Interviewer: What is the target?

Designer: A DUF7683 domain-containing protein from Shewanella, possibly just one domain of it. Every structure and outcome here comes from prediction, with no binding measured.

Interviewer: The target sequence is MSKWYVVWYEKNGEKMIGEQSIALTLPEIREVLGVEADNPLEGCWPVKEGAAKHLSERVDMTINLVKFDYFLESYS

The starting binder, a nanobody, is QVQLQESGGGLVQAGGSLRLSCAASGSISGIIRMGWYRQAPGKLRELVAAINSNGNTIYADSVKGRFTISRDNAKNTVYLQMNSLKAEDTAVYYCNARRKSGGYVYEYWGQGTQVTVSS

A model of the two together, with the target as the first chain:
Amino acid sequence: MSKWYVVWYEKNGEKMIGEQSIALTLPEIREVLGVEADNPLEGCWPVKEGAAKHLSERVDMTINLVKFDYFLESYS
Amino acid sequence: QVQLQESGGGLVQAGGSLRLSCAASGSISGIIRMGWYRQAPGKLRELVAAINSNGNTIYADSVKGRFTISRDNAKNTVYLQMNSLKAEDTAVYYCNARRKSGGYVYEYWGQGTQVTVSS
């Protein structure tokens, strides 16, 4: 069973600022990202304005897209 | 844009050790993670180990305590020290790099290096 994480980095850099596990199901992750129901969700997925809104509706975290780049990923 | 060159694979007896190397070249600014995946015949590719730009490491449960990933930033090279090798570690090992640019992450793969563990 895959665990999902939100990871974020400096906007114009490589430094990882934070990492937070999230308790979302695969369908919810697909809804946040706006991808097809059969998307295998491999890799590291950017959280842009639309996805950030959907994510903040489902998890308790403050997202600042001016300062940071955010990504959703699973380790599996 | 990023080229990954693996080396260090080969044939080794069970219980033995190997050290894999992966040198990154090209557009290496923005690399946020490097690591190793492996694929045995008839199986899906799986993450073995990774090291993030902040130095944090990730290991598959099957290799914890036996494998160690490290990075030499001056050489843009990651290493996988593989100790106490078992037959089930036999696979092609692929280097992987993730590069962040423009708010996106791009993945790059090496050509793979064969590791064969004989009993």

Where does it sit?

Designer: Against target strands carrying Tyr9, Phe71, Glu73 and Tyr75, and loops carrying Glu14, Met16, Cys44 and Lys48. Numbering is sequential along each chain, not an antibody scheme. Mutated residues are always the binder's, and the partners they touch are the target's.

Interviewer: Take Lys100 to Tyr with Gly103 to Lys, in CDR3. Lys100 pairs with the target's Asp69, lies against Tyr9 and Phe71, and hydrogen-bonds to the backbone of Glu10, Lys11 and Gly13. Gly103's backbone bonds to Lys48. Do these mutations weaken the interaction?

Designer: Yes, it is predicted to weaken, and no reliable pose emerges. Tyrosine probably cannot replace lysine's charged network, and Lys103 may repel Lys48. The start remains the running best.

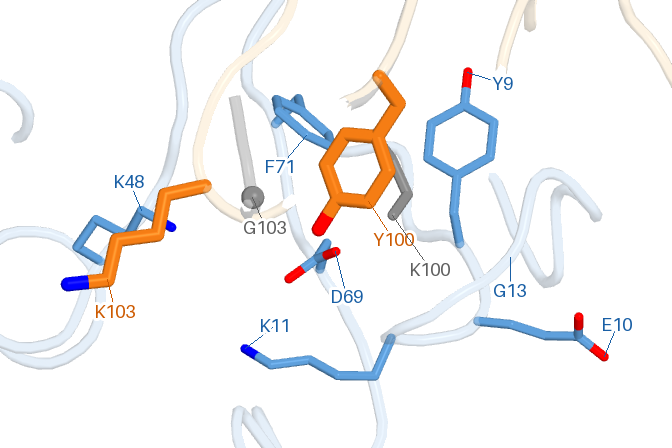
Lys100 to Tyr and Gly103 to Lys overlaid on the earlier pose near Tyr9, Lys48 and Asp69, with old side chains gray, new ones orange and target residues blue. Each close-up shows one of several predicted models, with close polar atoms joined by dashes; only those that persist from model to model count as bonds in the text.

Interviewer: CDR1's Ile32 rests on the target's Tyr9 and Glu14, and CDR3's Tyr104 on Pro46 and Lys48. Would Ile32 to Leu with Tyr104 to Glu strengthen the grip?

Designer: No, the modelled grip weakens, with no dependable placement. Either mutation could disturb the packing, and both are dropped.

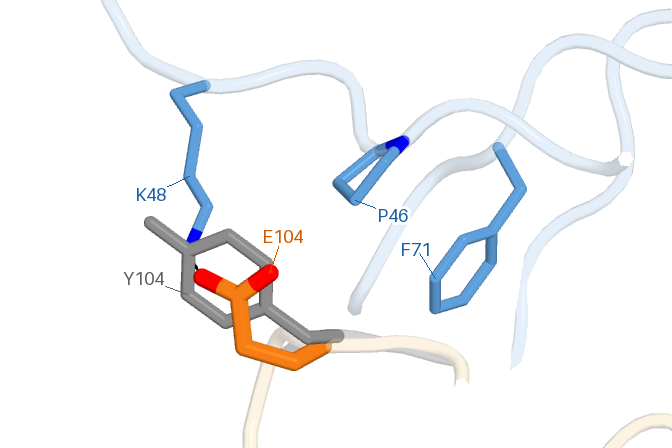
Tyr104 to Glu beside the target's Pro46, Lys48 and Phe71.

Interviewer: In CDR2, Asn52 touches the target's Met16, and Ile58 touches Tyr75. What is your verdict on Asn52 to Gln with Ile58 to Lys?

Designer: A large predicted help, making this the running best. Both contacts survive, Gln52 hydrogen-bonds to Tyr9, and Lys58 forms a salt bridge with Glu19, though the binder's Arg33 loses its bridge to Glu73. Longer polar side chains seem to reach new partners, but the credit can't be divided.

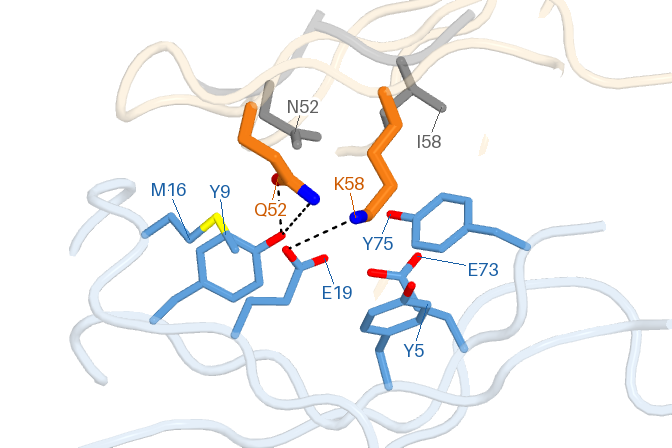
Asn52 to Gln and Ile58 to Lys among the target's Tyr9, Met16, Glu19 and Tyr75.

Interviewer: Consider Gly30 to Arg, Ser53 to Gln, Asn54 to Leu and Glu107 to Tyr. Gly30 and Ser53 hydrogen-bond to the target's Glu14, Ser53 and Asn54 to Met16's backbone, and Glu107 grazes Gly43 and Cys44. Does binding weaken?

Designer: Yes, sharply in the prediction, which finds no convincing pose. Disrupting CDR2's bonds to the target backbone is one possible cause. Nothing is kept.

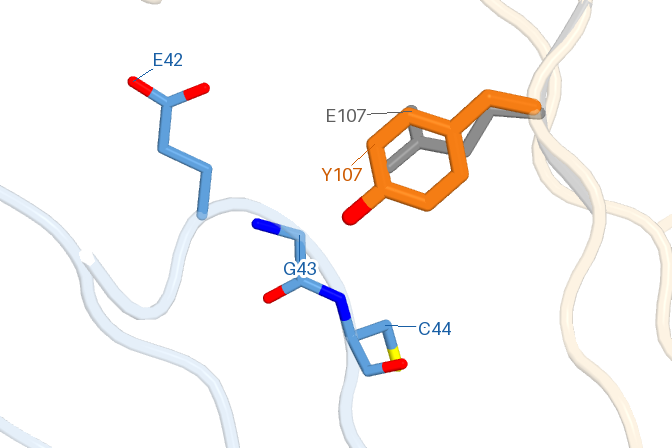
Glu107 to Tyr overlaid on the earlier pose near the target's Glu42, Gly43 and Cys44.

Interviewer: Would Ile32 to Lys, Lys58 to Ile, Gly102 to Asp and Gly103 to Ser strengthen it? Ile32 meets the target's Tyr9 and Glu14, Lys58 meets Glu19 and Tyr75, and both glycines adjoin Lys48.

Designer: No, expected binding falls steeply, and the pose is uncertain. Losing a salt bridge while charging a packing position may be responsible.

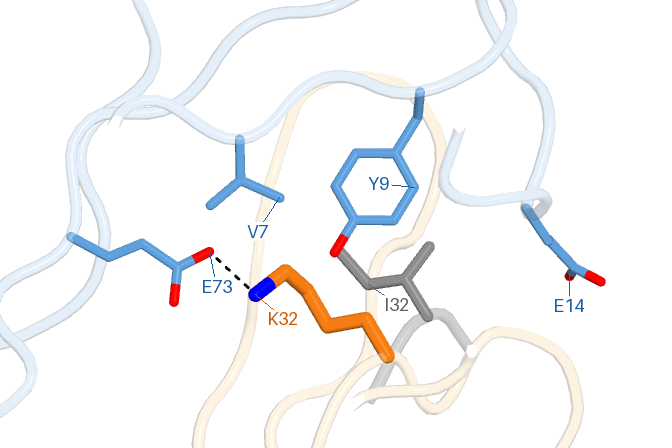
Ile32 to Lys near the target's Val7, Tyr9, Glu14 and Glu73.

Interviewer: How about Arg33 to His, Gly103 to Ser, Tyr104 to Trp and Glu107 to Ser? Arg33 skims the target's Tyr75, Glu107 skims Gly43 and Cys44, Gly103 bonds to Lys48, and Tyr104 covers Pro46 and Lys48.

Designer: A major predicted hindrance, without a trustworthy pose. Extra bulk might crowd the CDR3 tip, though no mutation can be singled out.

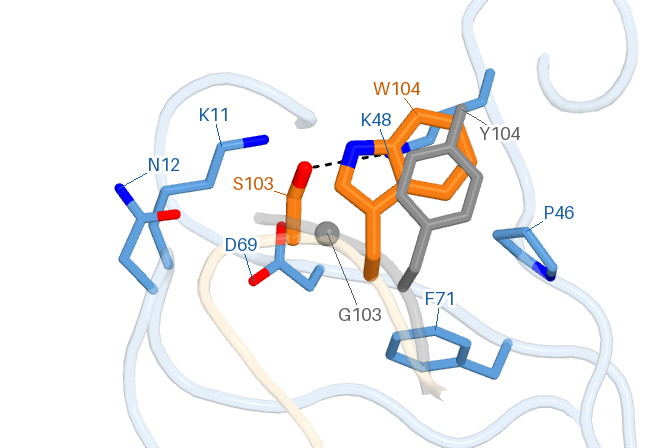
Gly103 to Ser and Tyr104 to Trp near the target's Pro46, Lys48 and Phe71.

Interviewer: CDR3's Val105 nestles against the target's Cys44 and Phe71. Does Val105 to His weaken the interaction?

Designer: Yes, greatly, as modelled. Histidine keeps both contacts and hydrogen-bonds to Cys44's backbone, but the binder's Gly103 loses its bond to Lys48. A larger polar ring probably fits this nonpolar patch poorly, so valine stays.

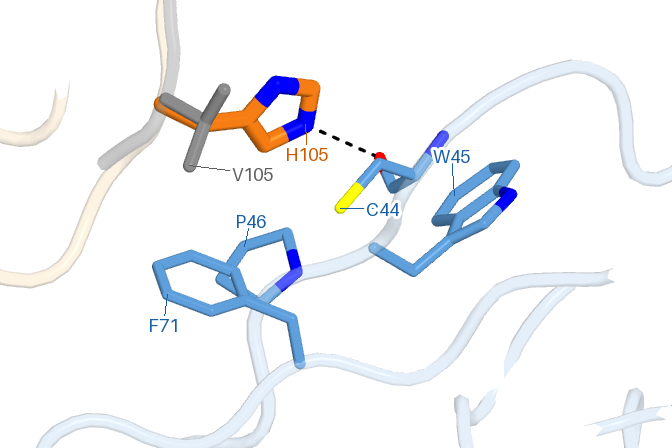
Val105 to His beside the target's Cys44, Pro46 and Phe71.

Interviewer: CDR3's Arg98 bridges to the target's Glu73 and touches Cys44. Would Arg98 to His tighten the grip?

Designer: No, the computed grip is much weaker. Histidine scarcely reaches Glu73, and the binder's Tyr104 slips off Lys48. In this design, nothing seems to make up for the missing salt bridge.

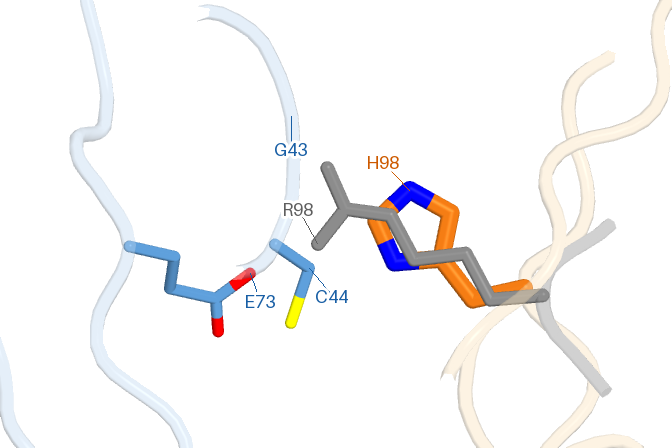
Arg98 to His near the target's Gly43, Cys44 and Glu73.

Interviewer: What of Gly30 to Arg, Asn56 to Arg, Arg98 to His and Tyr104 to Asp together? Gly30 bonds to the target's Glu14, Asn56 brushes Met16, Arg98 pairs with Glu73, and Tyr104 lies on Pro46 and Lys48.

Designer: A predicted help, and the new running best. The pose shifts. Arg30 lies along Gly13 and Glu14, and His98 against Gly43 and Cys44. Arg56 contacts Tyr5 and Tyr75 and bridges to Glu19, while Asp104 pairs with Lys48. The binder's Arg33 also bridges to Glu42. These charge pairs plausibly offset the histidine that hurt alone.

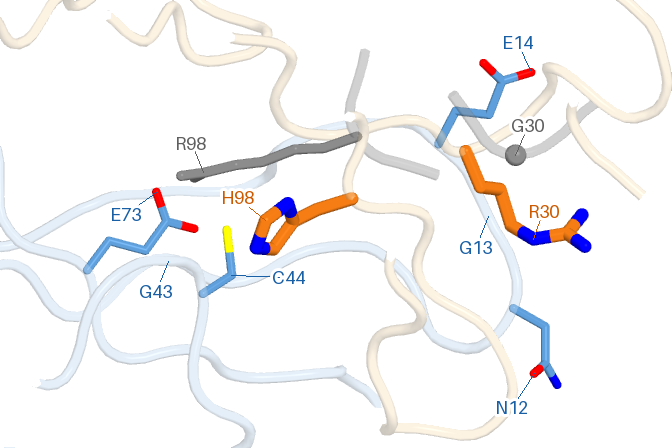
Arg98 to His and Gly30 to Arg with the target's Gly13, Glu14, Gly43 and Cys44.

Interviewer: Now Arg56 to Ile with Gly102 to Ser. Arg56 holds the target's Tyr5, Glu19 and Tyr75, while Gly102 hardly touches Asn12. Does binding suffer?

Designer: Yes, heavily in the prediction. Ile56 reaches only Met16, and Ser102 just grazes Lys48. Losing arginine's charge and reach is the likelier cause, so the running best stands.

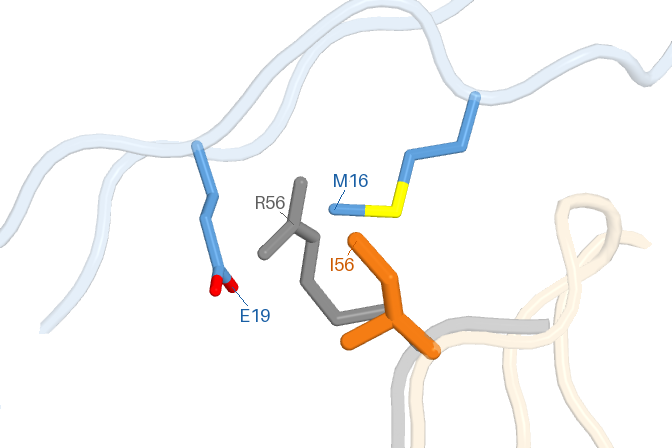
Arg56 to Ile near the target's Met16 and Glu19, with the old binder overlaid on the new pose.

Interviewer: Ile32 now sits against the target's Tyr9, Cys44 and Phe71. Would Ile32 to Val strengthen binding?

Designer: No, predicted binding is far weaker. Valine retains only Tyr9. One carbon smaller, it seems unable to span the patch.

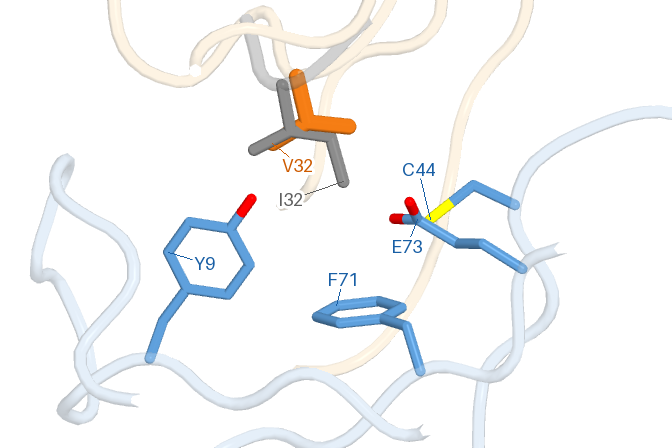
Ile32 to Val among the target's Tyr9, Cys44 and Phe71.

Interviewer: Your verdict on Arg33 to Trp, Arg56 to Lys, Lys58 to Leu and Asp104 to Leu? Arg33 and Lys58 now both pair with the target's Glu42, Arg56 with Glu19, and Asp104 with Lys48.

Designer: A severe predicted hindrance, with no credible pose. Replacing charged residues with hydrophobic ones probably leaves Glu42 and Lys48 without partners.

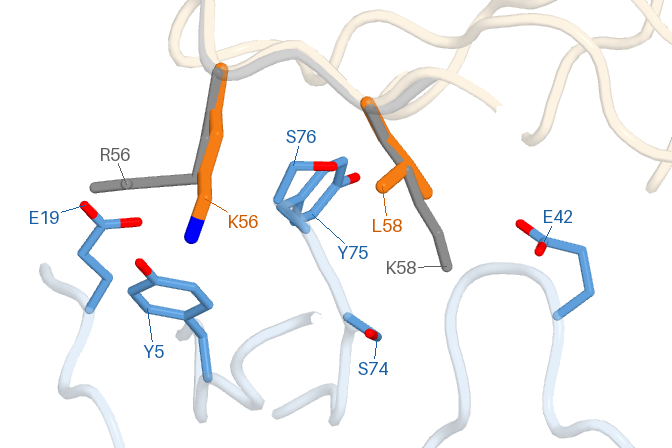
Lys58 to Leu and Arg56 to Lys overlaid on the earlier pose near the target's Glu19, Glu42 and Tyr75.

Interviewer: Does Arg56 to Lys with Val105 to Gly weaken the interaction? Arg56 engages the target's Tyr5, Glu19 and Tyr75, and Val105 touches Cys44 and Pro46.

Designer: Yes, the modelled interaction weakens. The pose moves, Lys56 keeps Glu19 but loses both tyrosines, and Gly105 makes little contact. Lost packing at either position could explain it, and neither mutation stays.

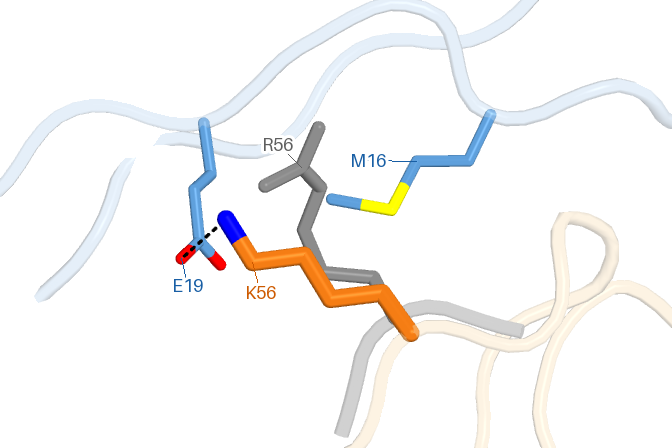
Arg56 to Lys near the target's Met16 and Glu19, with the old binder overlaid on the new pose.

Interviewer: Besides pairing with the target's Glu42, Lys58 touches Ser74 and Tyr75 and bonds to Ser74's backbone. Would Lys58 to Arg improve the grip?

Designer: No, it is expected to loosen. Arginine keeps the salt bridge and packing but loses the backbone bond, suggesting that lysine's compact tip fits better.

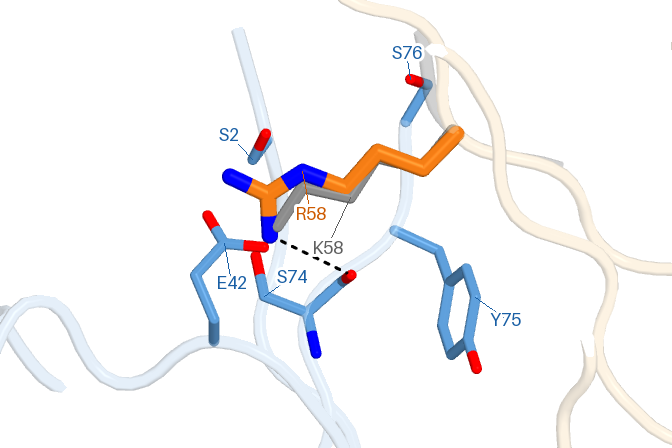
Lys58 to Arg beside the target's Glu42, Ser74 and Tyr75.

Interviewer: Arg33 pairs with the target's Glu42 and lies over Gly43 and Cys44, while Asp104 pairs with Lys48. Is Arg33 to Gly with Asp104 to Glu a help, a hindrance or neither?

Designer: A large computed hindrance, leaving the placement unresolved. Glutamate preserves the charge, so I suspect the loss of arginine more, though the pair can't be separated.

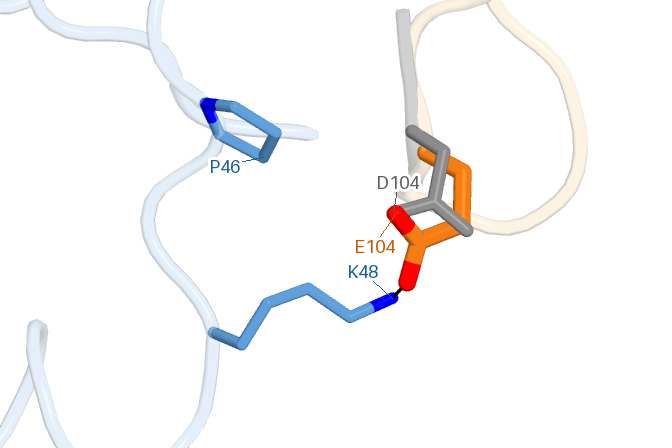
Asp104 to Glu beside the target's Pro46 and Lys48.

Interviewer: Gly103 now lightly brushes the target's Pro46, Lys48, Asp69 and Phe71. Does Gly103 to Leu weaken binding?

Designer: Yes, predicted binding drops sharply. Leucine presses against Pro46, Lys48 and Asp69, but the binder's Ile32 loses Phe71 and its Ser53 loses a bond to Tyr9. The bulk may nudge the other loops out of place.

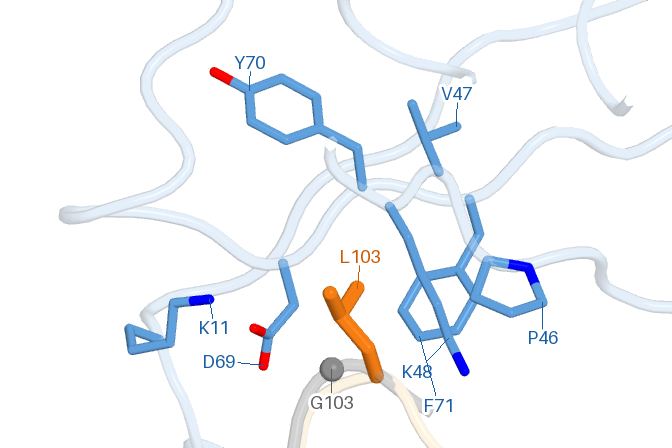
Gly103 to Leu among the target's Pro46, Lys48, Asp69 and Phe71.

Interviewer: Would Ile32 to Leu, on its own, strengthen the hold on the target's Tyr9, Cys44 and Phe71, where isoleucine sits?

Designer: No, modelled binding weakens. Leucine touches all three, yet the binder's His98 loses Cys44 and its Lys100 loses the bond to Glu10's backbone. Branching seems to matter as well as size, so isoleucine stays.

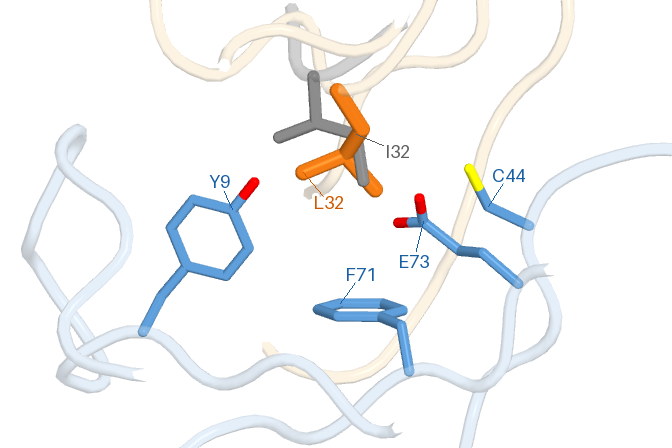
Ile32 to Leu among the target's Tyr9, Cys44 and Phe71.

Interviewer: Gln52 now touches the target's Met16 and Tyr75 and hydrogen-bonds to Glu73. Your verdict on Gln52 to Ser?

Designer: A predicted help, and it becomes the running best. Serine keeps only Tyr75, but the binder's Arg33, Arg56 and Lys58 gain contacts with Tyr75, Glu19 and Ser74, respectively. A shorter side chain may let its neighbours settle closer.

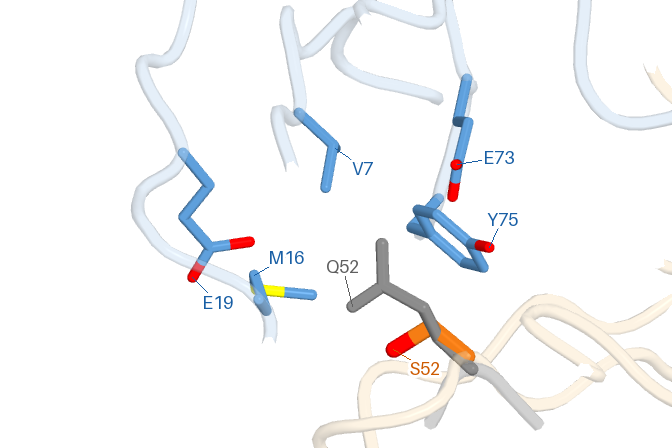
Gln52 to Ser near the target's Met16, Glu73 and Tyr75.

Interviewer: Ser52 rests on the target's Tyr75, while Asn54 touches Met16 and bonds to Glu19. Does Ser52 to Asn with Asn54 to Tyr weaken the interaction?

Designer: No, it is predicted to tighten, and both are kept. Asn52, the starting residue again, bonds to Glu73. Tyr54 lies against Val7, Tyr9, Met16, Gly18 and Glu19, and hydrogen-bonds to the backbone of Trp8, Ile17 and Gly18. A ring with a polar tip plausibly suits these strands, though its effect isn't isolated.

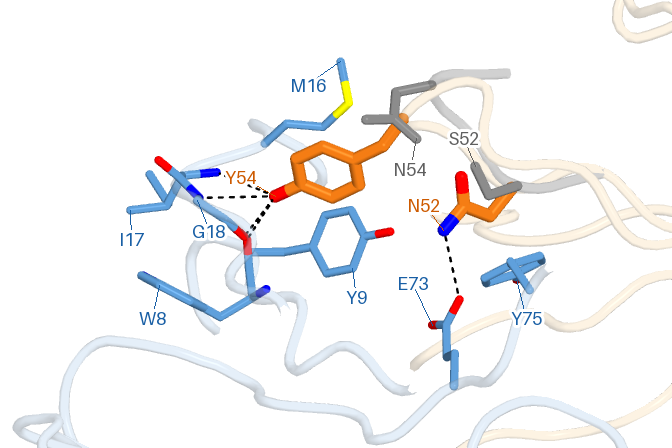
Asn54 to Tyr and Ser52 to Asn among the target's Trp8, Tyr9, Met16, Ile17 and Glu73.

Interviewer: Which design is best overall?

Designer: That one, with a confidently modelled interface and far better predicted binding than the start. It carries Gly30 to Arg, Asn54 to Tyr, Asn56 to Arg, Ile58 to Lys, Arg98 to His and Tyr104 to Asp.

Its sequence is QVQLQESGGGLVQAGGSLRLSCAASGSISRIIRMGWYRQAPGKLRELVAAINSYGRTKYADSVKGRFTISRDNAKNTVYLQMNSLKAEDTAVYYCNAHRKSGGDVYEYWGQGTQVTVSS

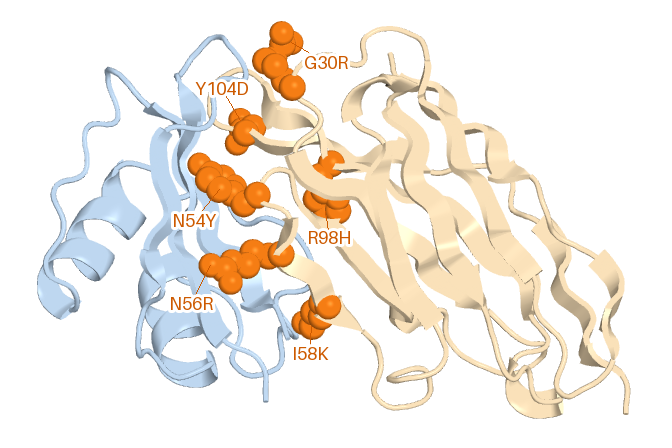
The final complex, with the target pale blue, the binder pale orange and side chains that differ from the start as orange spheres.

Interviewer: So what does this target want from a binder?

Designer: The predictions favor matched charges around closely fitted packing. The binder's Arg33 and Lys58 meet the target's Glu42, Arg56 meets Glu19, Lys100 meets Asp69, and Asp104 meets Lys48. For packing, they favor Ile32 on the target's Tyr9, Cys44 and Phe71, and Val105 on Cys44 and Pro46. CDR2 does best with a short polar residue at 52 alongside a tyrosine at 54 that lies across the strands. Arg30 and His98 are supported only in combination with other mutations.

They disfavor stripping those charges, adding bulk at 103, or putting a polar ring at 105. Even close substitutes, such as valine or leucine at 32 and arginine at 58, are predicted to cost binding.